Antibody substitutions against a CBS domain-containing protein

The target is a CBS domain-containing protein from a Saprospirales bacterium.

Target sequence: MYNCASDPVSKIMTSDVICVSPNQTMEEVERVFNENAINHLPVVNENREILGMVSKSDVYKVSYGLSVFHNRYKKVYNQSLFRSLLVSDVMTENVASLSKDKSIGVAIGIFKENLFRALPIVEDKVVVGIVTPIDIISKCVAP

Starting antibody Fv, with heavy (HC) and light (LC) chains each numbered sequentially: VH: EVQLVESGGGLVQPGGSLRLSCAASGFTFSDYDMTWVRQAPGKGLEWVSVILTIGVTGYADSVKGRFTISRHNSKNTLFLQMNSLRAEDTAVYYCARNGPIFEMDVWGQGTTVTVSS VL: DIQMTQSPSSLSASVGDRVTITCRASQSEGITLNWYQQKPGKAPKLLIFAATDLQTGAPSRFSGSGSGTDFTLTISSLQPEDFATYYCQQQYNFRSWTFGQGTKLEIK

The two are predicted to dock like this:
């Protein structure tokens, strides 16, 4: 059993992180989720500095919140909606982030105290990675 | 019966402001997206703005930054705040309810805005 | 933005005639179309939505057809109350809805 808690989060983070901008449409975001088997996207400015997060569950919440109509029209409605909604309309702002040099133990503490399922890893606000609870389980449990 | 009634139109000088209201009745107002459409004298229909049930708004480029759509669900009322009015904003303004695919299935009678020196 | 072109811009017809009005979109992917009728001094009224679906209360002599870039409104047998202006309206997203310029249908 490896002791991961004192190691830096940079050791286990996904460093090839797909990010989106606040000006992109939710249609583009849905496509990214579908094509990449991921559930969370950091939202960044032009300098790749963290602005927020959007998740696959945010997509579902928007779809459910507008579902007052018959099923036969719901697909057309959602397509039109998603072509127009921007990431900035949906994203969670003021998200917790963690410096790449902080320990995995700190990340575990954050996940245990909060309901969110992904943590952006930063260097001076610039997104350099993402960590999920699954990353910790996969990389800290003995091979 | 489903009904929409606009009010607040009138004569205003360029650069002035007006606030339009649309009173809704006969349906659950908070369940529906709502739209403003205008029609200049002798011209066709022009979409102005929409507000979704989740509070997200959209604006035509011609009014973006000058007009603000809002709603008060407990009073069954839709609003359009129009600032920095221009002569080309002269039109009849209609409120409309959006149906299942954003089609405008119920319209009010319109209120006339005239922007003239 | 998706541009909508209606043809013709005006039309004269007699009671009983079959009338067709067309609407062409500048883009084909993912659009659908609504049709509205407007009489002078009155608000528009929805006739057809989703290109083919007749609005509740609209007369059965109205029908919509088409897909892609080309859409048609048909009045199978023109009635006196059908003399009005007809507008198409594209439905693609909620930030840039556009109407056709209108087709004025007049009595011959």
């Amino acid at each position: 059993m490896y002791n991961c808690a004192s190691d830096p989060v940079s050791k286990i983070m996904t460093s090839d992180v797909i990010c989106v901008s606040p000006n992109q449409t939710m249609e583009e975001v849905e496509r990214v989720f579908n094509e990449n088997a991921i559930n969370h996207l950091p939202v960044v400015n032009e300098n790749r500095e963290i602005l927020g997060m959007v998740s696959k569950s945010d997509v579902y919440k928007v779809s459910y919140g507008l579902s007052v109509f018959h099923n036969r029209y719901k697909k057309v409605y959602n397509q039109s909606l998603f072509r127009s909604l921007l990431v900035s309309d949906v994203m969670t702002e003021n998200v917790a982030s963690l410096s790449k040099d902080k320990s995995i133990g700190v990340a575990i503490g954050i996940f245990k105290e909060n309901l969110f399922r992904a943590l952006p890893i930063v260097e001076d606000k610039v997104v350099v990675g993402i960590v999920t609870p699954i990353d910790i389980i996969s990389k800290c449990v003995a091979p | 019966e489903v009904q929409l009634v606009e009010s607040g139109g009138g004569l205003v000088q360029p650069g002035g402001s007006l606030r339009l209201s649309c009173a809704a009745s006969g349906f659950t107002f908070s369940d529906y997206d709502m739209t403003w459409v205008r029609q200049a004298p002798g011209k066709g229909l022009e979409w102005v703005s929409v507000i979704l049930t989740i509070g997200v708004t959209g604006y035509a480029d011609s009014v973006k930054g000058r007009f603000t759509i809002s709603r008060h669900n407990s009073k069954n009322t839709l609003f359009l705040q129009m600032n920095s009015l221009r002569a080309e904003d002269t039109a009849v303004y209609y409120c409309a309810r959006n149906g299942p695919i954003f089609e405008m299935d119920v319209w009010g009678q319109g209120t006339t805005v005239t922007v003239s020196s | 933005d998706i541009q909508m072109t209606q043809s013709p811009s005006s039309l004269s017809a007699s009671v009983g005639d079959r009338v067709t009005i067309t609407c062409r979109a500048s883009q084909s992917e993912g659009i659908t179309l609504n049709w509205y009728q407007q009489k002078p001094g009155k608000a528009p009224k929805l006739l057809i939505f989703a290109a083919t679906d007749l609005q509740t209360g609209a007369p059965s002599r109205f029908s919509g057809s088409g897909s892609g870039t080309d859409f048609t409104l048909t009045i199978s047998s023109l009635q006196p109350e059908d003399f009005a202006t007809y507008y198409c309206q594209q439905q693609y997203n909620f930030r840039s809805w556009t109407f056709g310029q209108g087709t004025k249908l007049e009595i011959k």

All structures and binding outcomes described here come from computation, not measurement.

Q: HC F102 rests against target Y77 and S80, LC G30 makes a backbone hydrogen bond to target R83, and LC D53 pairs with target R72 and Y73. What follows from HC F102->D, LC G30->F and LC D53->G?

A: Predicted affinity is far lower, so the starting design remains the parent, the best design so far. The candidate cannot be placed reliably. Plausible costs are a charge replacing a packed ring and the removal of the salt bridge to target R72.

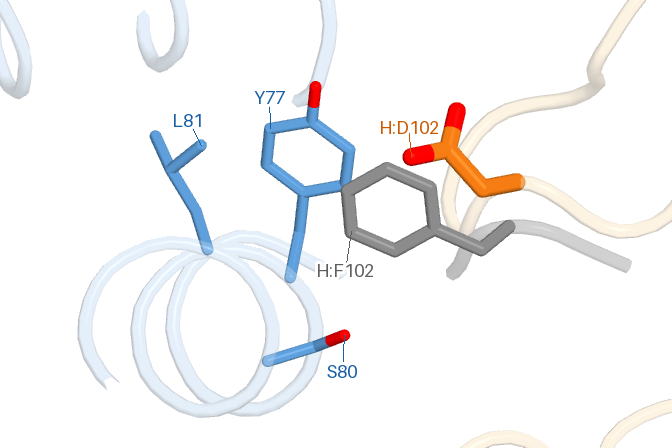
HC F102->D beside target Y77, S80 and L81, with the old side chain gray, the new one orange and target residues blue. Dashes in these pictures mark polar contacts in a single prediction; only those that persist from model to model count as bonds in the text.

Q: HC Y32 contacts target F69, HC I54 contacts target L66, and HC G99 grazes target F69. How do HC Y32->M, I54->L and G99->I fare?

A: They are predicted to be damaging and are dropped. HC M32 has no steady partner, while HC L54 and I99 only brush target V62 and F69, respectively. HC D33 also loses its hydrogen bond to target Y77, suggesting that the loops settle differently.

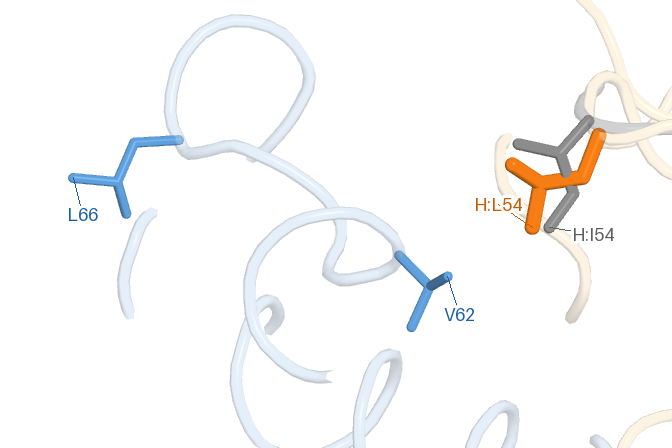
HC I54->L with target V62 and L66.

Q: HC D33 hydrogen-bonds to target Y77, HC P100 lies against target F69 and Y73, and LC Y92 engages target S80 and R83. What happens with HC D33->H, HC P100->W and LC Y92->F?

A: Predicted affinity is higher, and this candidate becomes the parent. HC H33 keeps the bond to target Y77, HC W100 spans target L66, H70 and Y73, and LC F92 retains packing and a backbone bond with target R83. Elsewhere, HC F102 reaches target L81 and LC F94 gains a backbone bond to target S80, although HC D31, Y32 and I54 lose contacts. Added aromatic packing may help, but no single substitution can be credited.

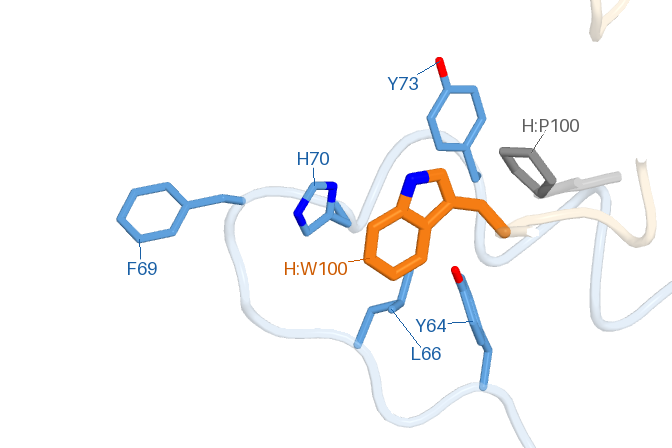
HC P100->W with target Y64, L66, F69, H70 and Y73.

Q: HC L52 skims target L81 and L85, LC F92 holds target R83, and LC F94 covers target L81, S84 and L85. What do HC L52->W, LC F92->V and LC F94->Y do?

A: The set is predicted to be very damaging, and the parent stays. HC W52 gains packing, but LC V92 lets go of the target, LC Y94 shifts toward target Y77, and HC H33 and I101 lose contacts. The larger side chains may displace neighbors that already fit.

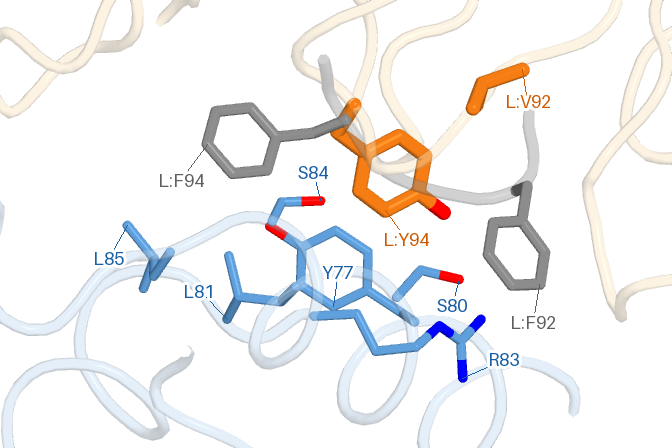
LC F94->Y and F92->V with target Y77, S80, L81, R83, S84 and L85.

Q: HC H33 bonds to target Y77, HC V56 meets target L85 and D89, and LC framework residue F49 leans on target Y73. How does a candidate with HC H33->W, HC V56->W and LC F49->L compare?

A: Its predicted affinity is much lower, and it is discarded. No dependable bound structure emerges, so crowding by the tryptophans and poorer packing on target Y73 are only possible explanations.

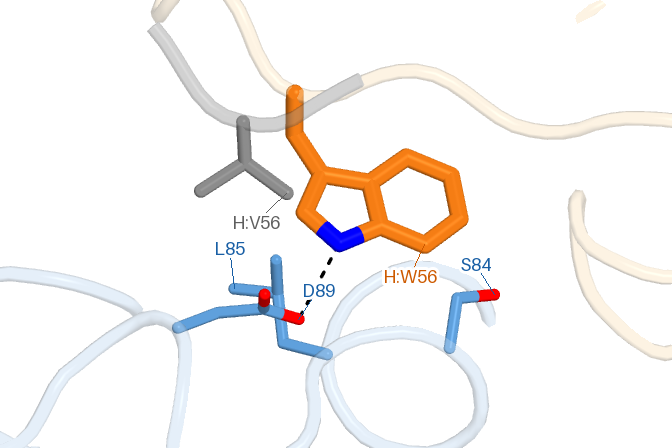
HC V56->W with target S84, L85 and D89.

Q: LC Q91 makes only glancing contact with target S80 in this parent. What is the effect of LC Q91->F alone?

A: Predicted affinity is lower, leaving the parent unchanged. The ring packs against target S80 and LC N93 gains a bond to target S84. However, HC W100 loses target Y73, HC F102 loses target L81, and LC G30 loses target R83. In this setting, those losses seem to outweigh the gains.

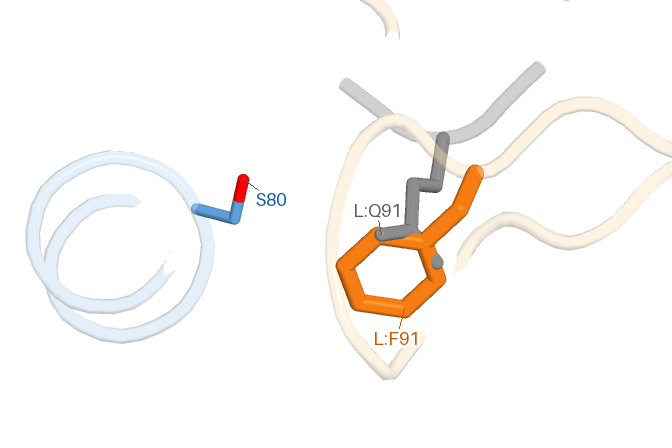
LC Q91->F with target S80.

Q: LC F92 contacts target R83, LC F94 sits on target L81, S84 and L85, and LC R95 bonds to target S84 and forms a salt bridge with target D89. What comes of LC F92->S, F94->L and R95->K?

A: They are predicted to be severely damaging and are not kept. The binding geometry is uncertain. Smaller side chains probably cover less of the target, and lysine may not reproduce arginine's hydrogen bonds despite sharing its charge.

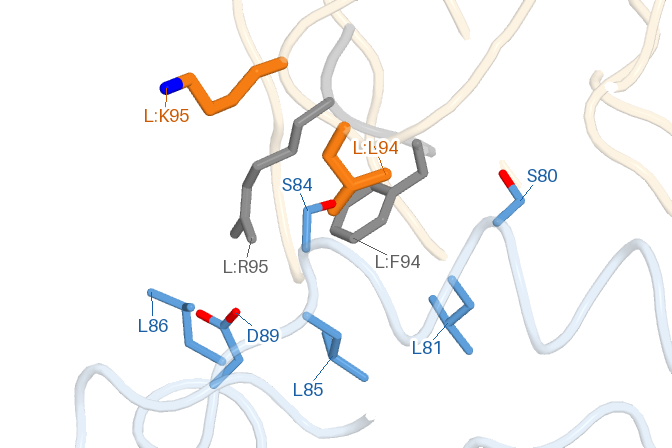
LC F94->L and R95->K, overlaid on the parent's pose, with target S80, L81, S84, L85, L86 and D89.

Q: HC L52 lightly touches target L81 and L85, HC I101 nestles against target Y73, V76 and Y77, and LC F92 contacts target R83. What about HC L52->F, HC I101->T and LC F92->Y?

A: Predicted affinity is far lower, so the parent stands. Without a trustworthy model of the complex, contacts cannot explain this. One possibility is that small, polar threonine suits the hydrophobic patch poorly.

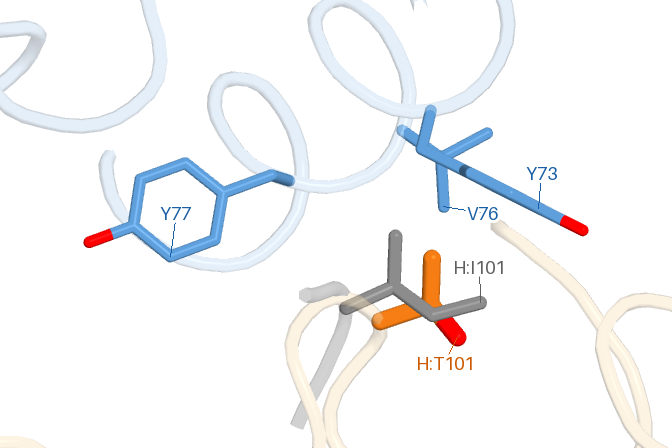
HC I101->T with target Y73, V76 and Y77.

Q: HC I54 now just reaches target V62 and V90. How does HC I54->Y fare?

A: It is predicted to be advantageous and is carried forward. Tyrosine packs against target V62, probably because its ring spans a gap that isoleucine leaves open. LC Q91 and N93 gain hydrogen bonds to target S80 and S84, respectively, while HC W100 loses target H70.

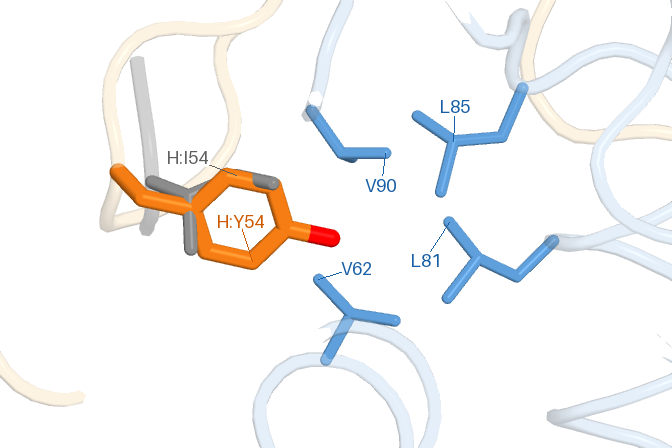
HC I54->Y with target V62, L81, L85 and V90.

Q: LC Q55 has no lasting contact with the target. What does LC Q55->Y do?

A: It is predicted to be tolerated, with essentially no change, and the parent is retained. Tyrosine finds no steady partner either, which likely explains the indifference.

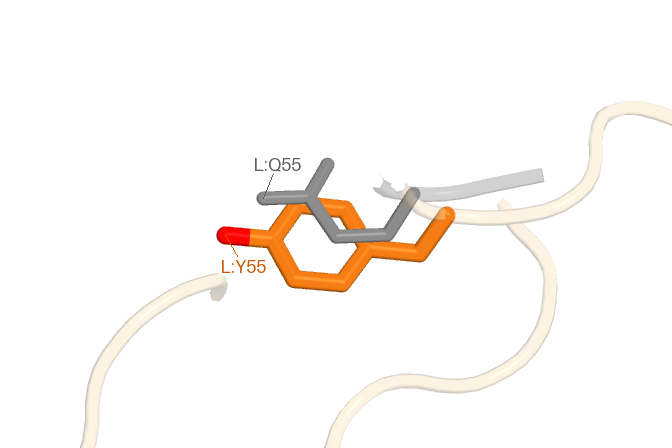
LC Q55->Y, with no target residue near enough to draw.

Q: LC E29 and Q55 lack steady target contacts, while the LC Q91 backbone bonds to target S80. What results from LC E29->I, Q55->Y and Q91->F together?

A: Predicted affinity is higher, and all three enter the parent. LC F91 keeps the backbone bond and, along with LC I31, packs against target V76, which HC I101 releases. LC I29 and Y55 make no steady target contact. Since LC Q91->F alone is predicted to be damaging in the earlier parent, its effect may depend on HC Y54 or the accompanying substitutions. The contacts do not settle which change helps.

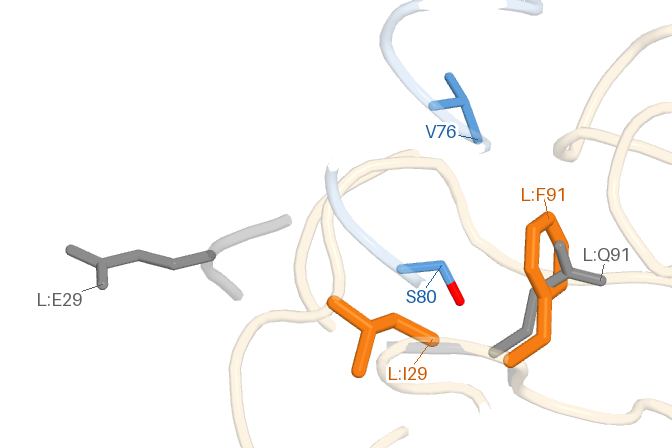
LC Q91->F and E29->I with target V76 and S80.

Q: HC Y54 rests on target V62, LC D53 pairs with target R72 and Y73, and LC F94 covers target L81, S84 and L85. How do HC Y54->Q, LC D53->S and LC F94->V perform?

A: This candidate has much lower predicted affinity and is set aside. HC Q54 merely grazes target V62, LC S53 bonds to target Y73 but lacks the salt bridge, and LC V94 keeps backbone bonds but packs only against target L81. Hydrogen bonds apparently cannot make up for the lost packing and charge pairing.

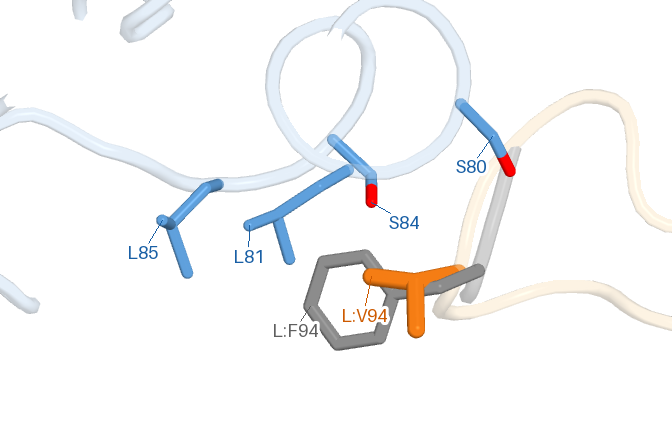
LC F94->V with target S80, L81, S84 and L85.

Q: LC F49 and D53 both contact target Y73, LC D53 also forms the salt bridge with target R72, and LC F91 lies against target V76. What follows from LC F49->D, D53->K and F91->I?

A: The combination is predicted to be highly damaging, and the parent holds. LC D49 and K53 still touch target Y73, but the salt bridge disappears, and lysine may repel target R72. LC I91 keeps its backbone bond to target S80 but loses target V76.

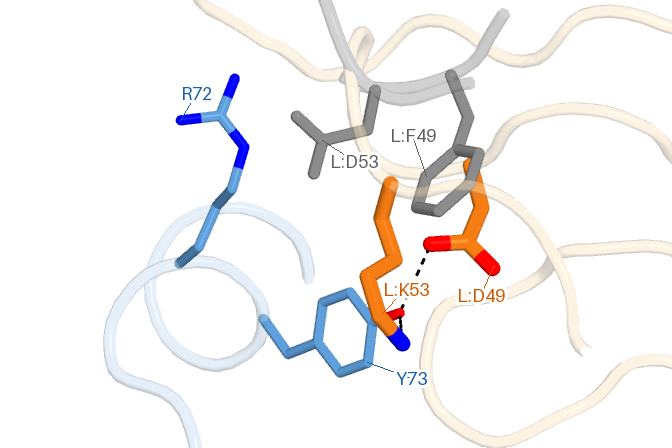
LC D53->K and F49->D with target R72 and Y73.

Q: HC F102 lies across target Y77, S80 and L81. What is the effect of HC F102->V alone?

A: Predicted affinity is sharply lower, and the substitution is rejected. Valine reaches only target Y77, suggesting that this position needs the ring's size as well as its hydrophobicity.

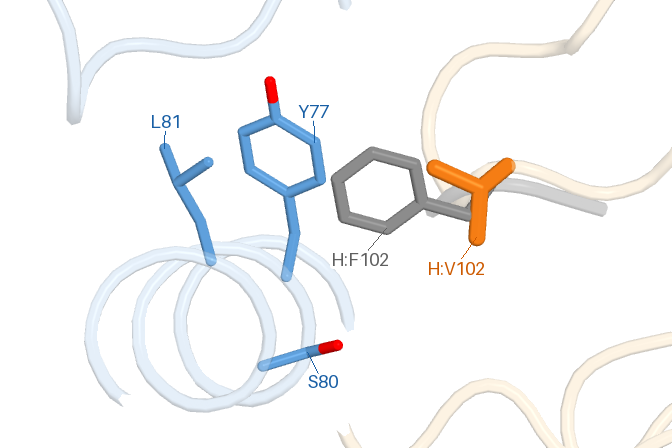
HC F102->V with target Y77, S80 and L81.

The best design carries HC D33->H, I54->Y and P100->W with LC E29->I, Q55->Y, Q91->F and Y92->F. Its predicted affinity is far higher than the starting design's, and its interface is modelled with confidence.

Final sequence: VH: EVQLVESGGGLVQPGGSLRLSCAASGFTFSDYHMTWVRQAPGKGLEWVSVILTYGVTGYADSVKGRFTISRHNSKNTLFLQMNSLRAEDTAVYYCARNGWIFEMDVWGQGTTVTVSS VL: DIQMTQSPSSLSASVGDRVTITCRASQSIGITLNWYQQKPGKAPKLLIFAATDLYTGAPSRFSGSGSGTDFTLTISSLQPEDFATYYCQQFFNFRSWTFGQGTKLEIK

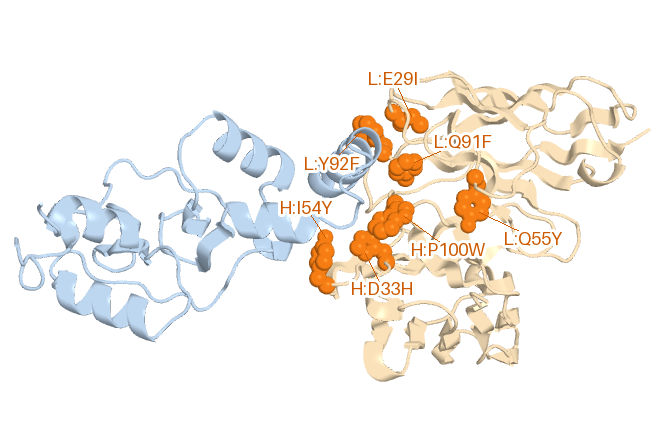
The whole final complex, with the target pale blue, the binder pale orange and side chains that differ from the start as orange spheres.

The predictions favor hydrophobic, largely aromatic coverage of the mostly helical target stretch from Y73 to L85. The clearest case is HC F102 on target Y77, S80 and L81. Around it, LC F94 covers target L81 and L85, LC F92 meets target R83, HC V56 meets target L85, and HC I101 and LC F49 contact target Y73. Tyrosine at HC 54, reaching target V62, is favored as a single substitution, whereas LC F91 on target V76 is favored only in combination. HC W100 arrives in a favorable set but is not among the final interface's main contacts.

The predictions also favor keeping the polar pairs: acidic LC D53 with target R72, basic LC R95 with target D89, and a hydrogen bond between HC 33 and target Y77. They argue against shrinking HC F102. Less certainly, because the substitutions come in groups, they argue against shrinking the other interface rings, removing or reversing the charge at LC 53, making HC 101 polar, and placing bulky rings at HC 52 or 56.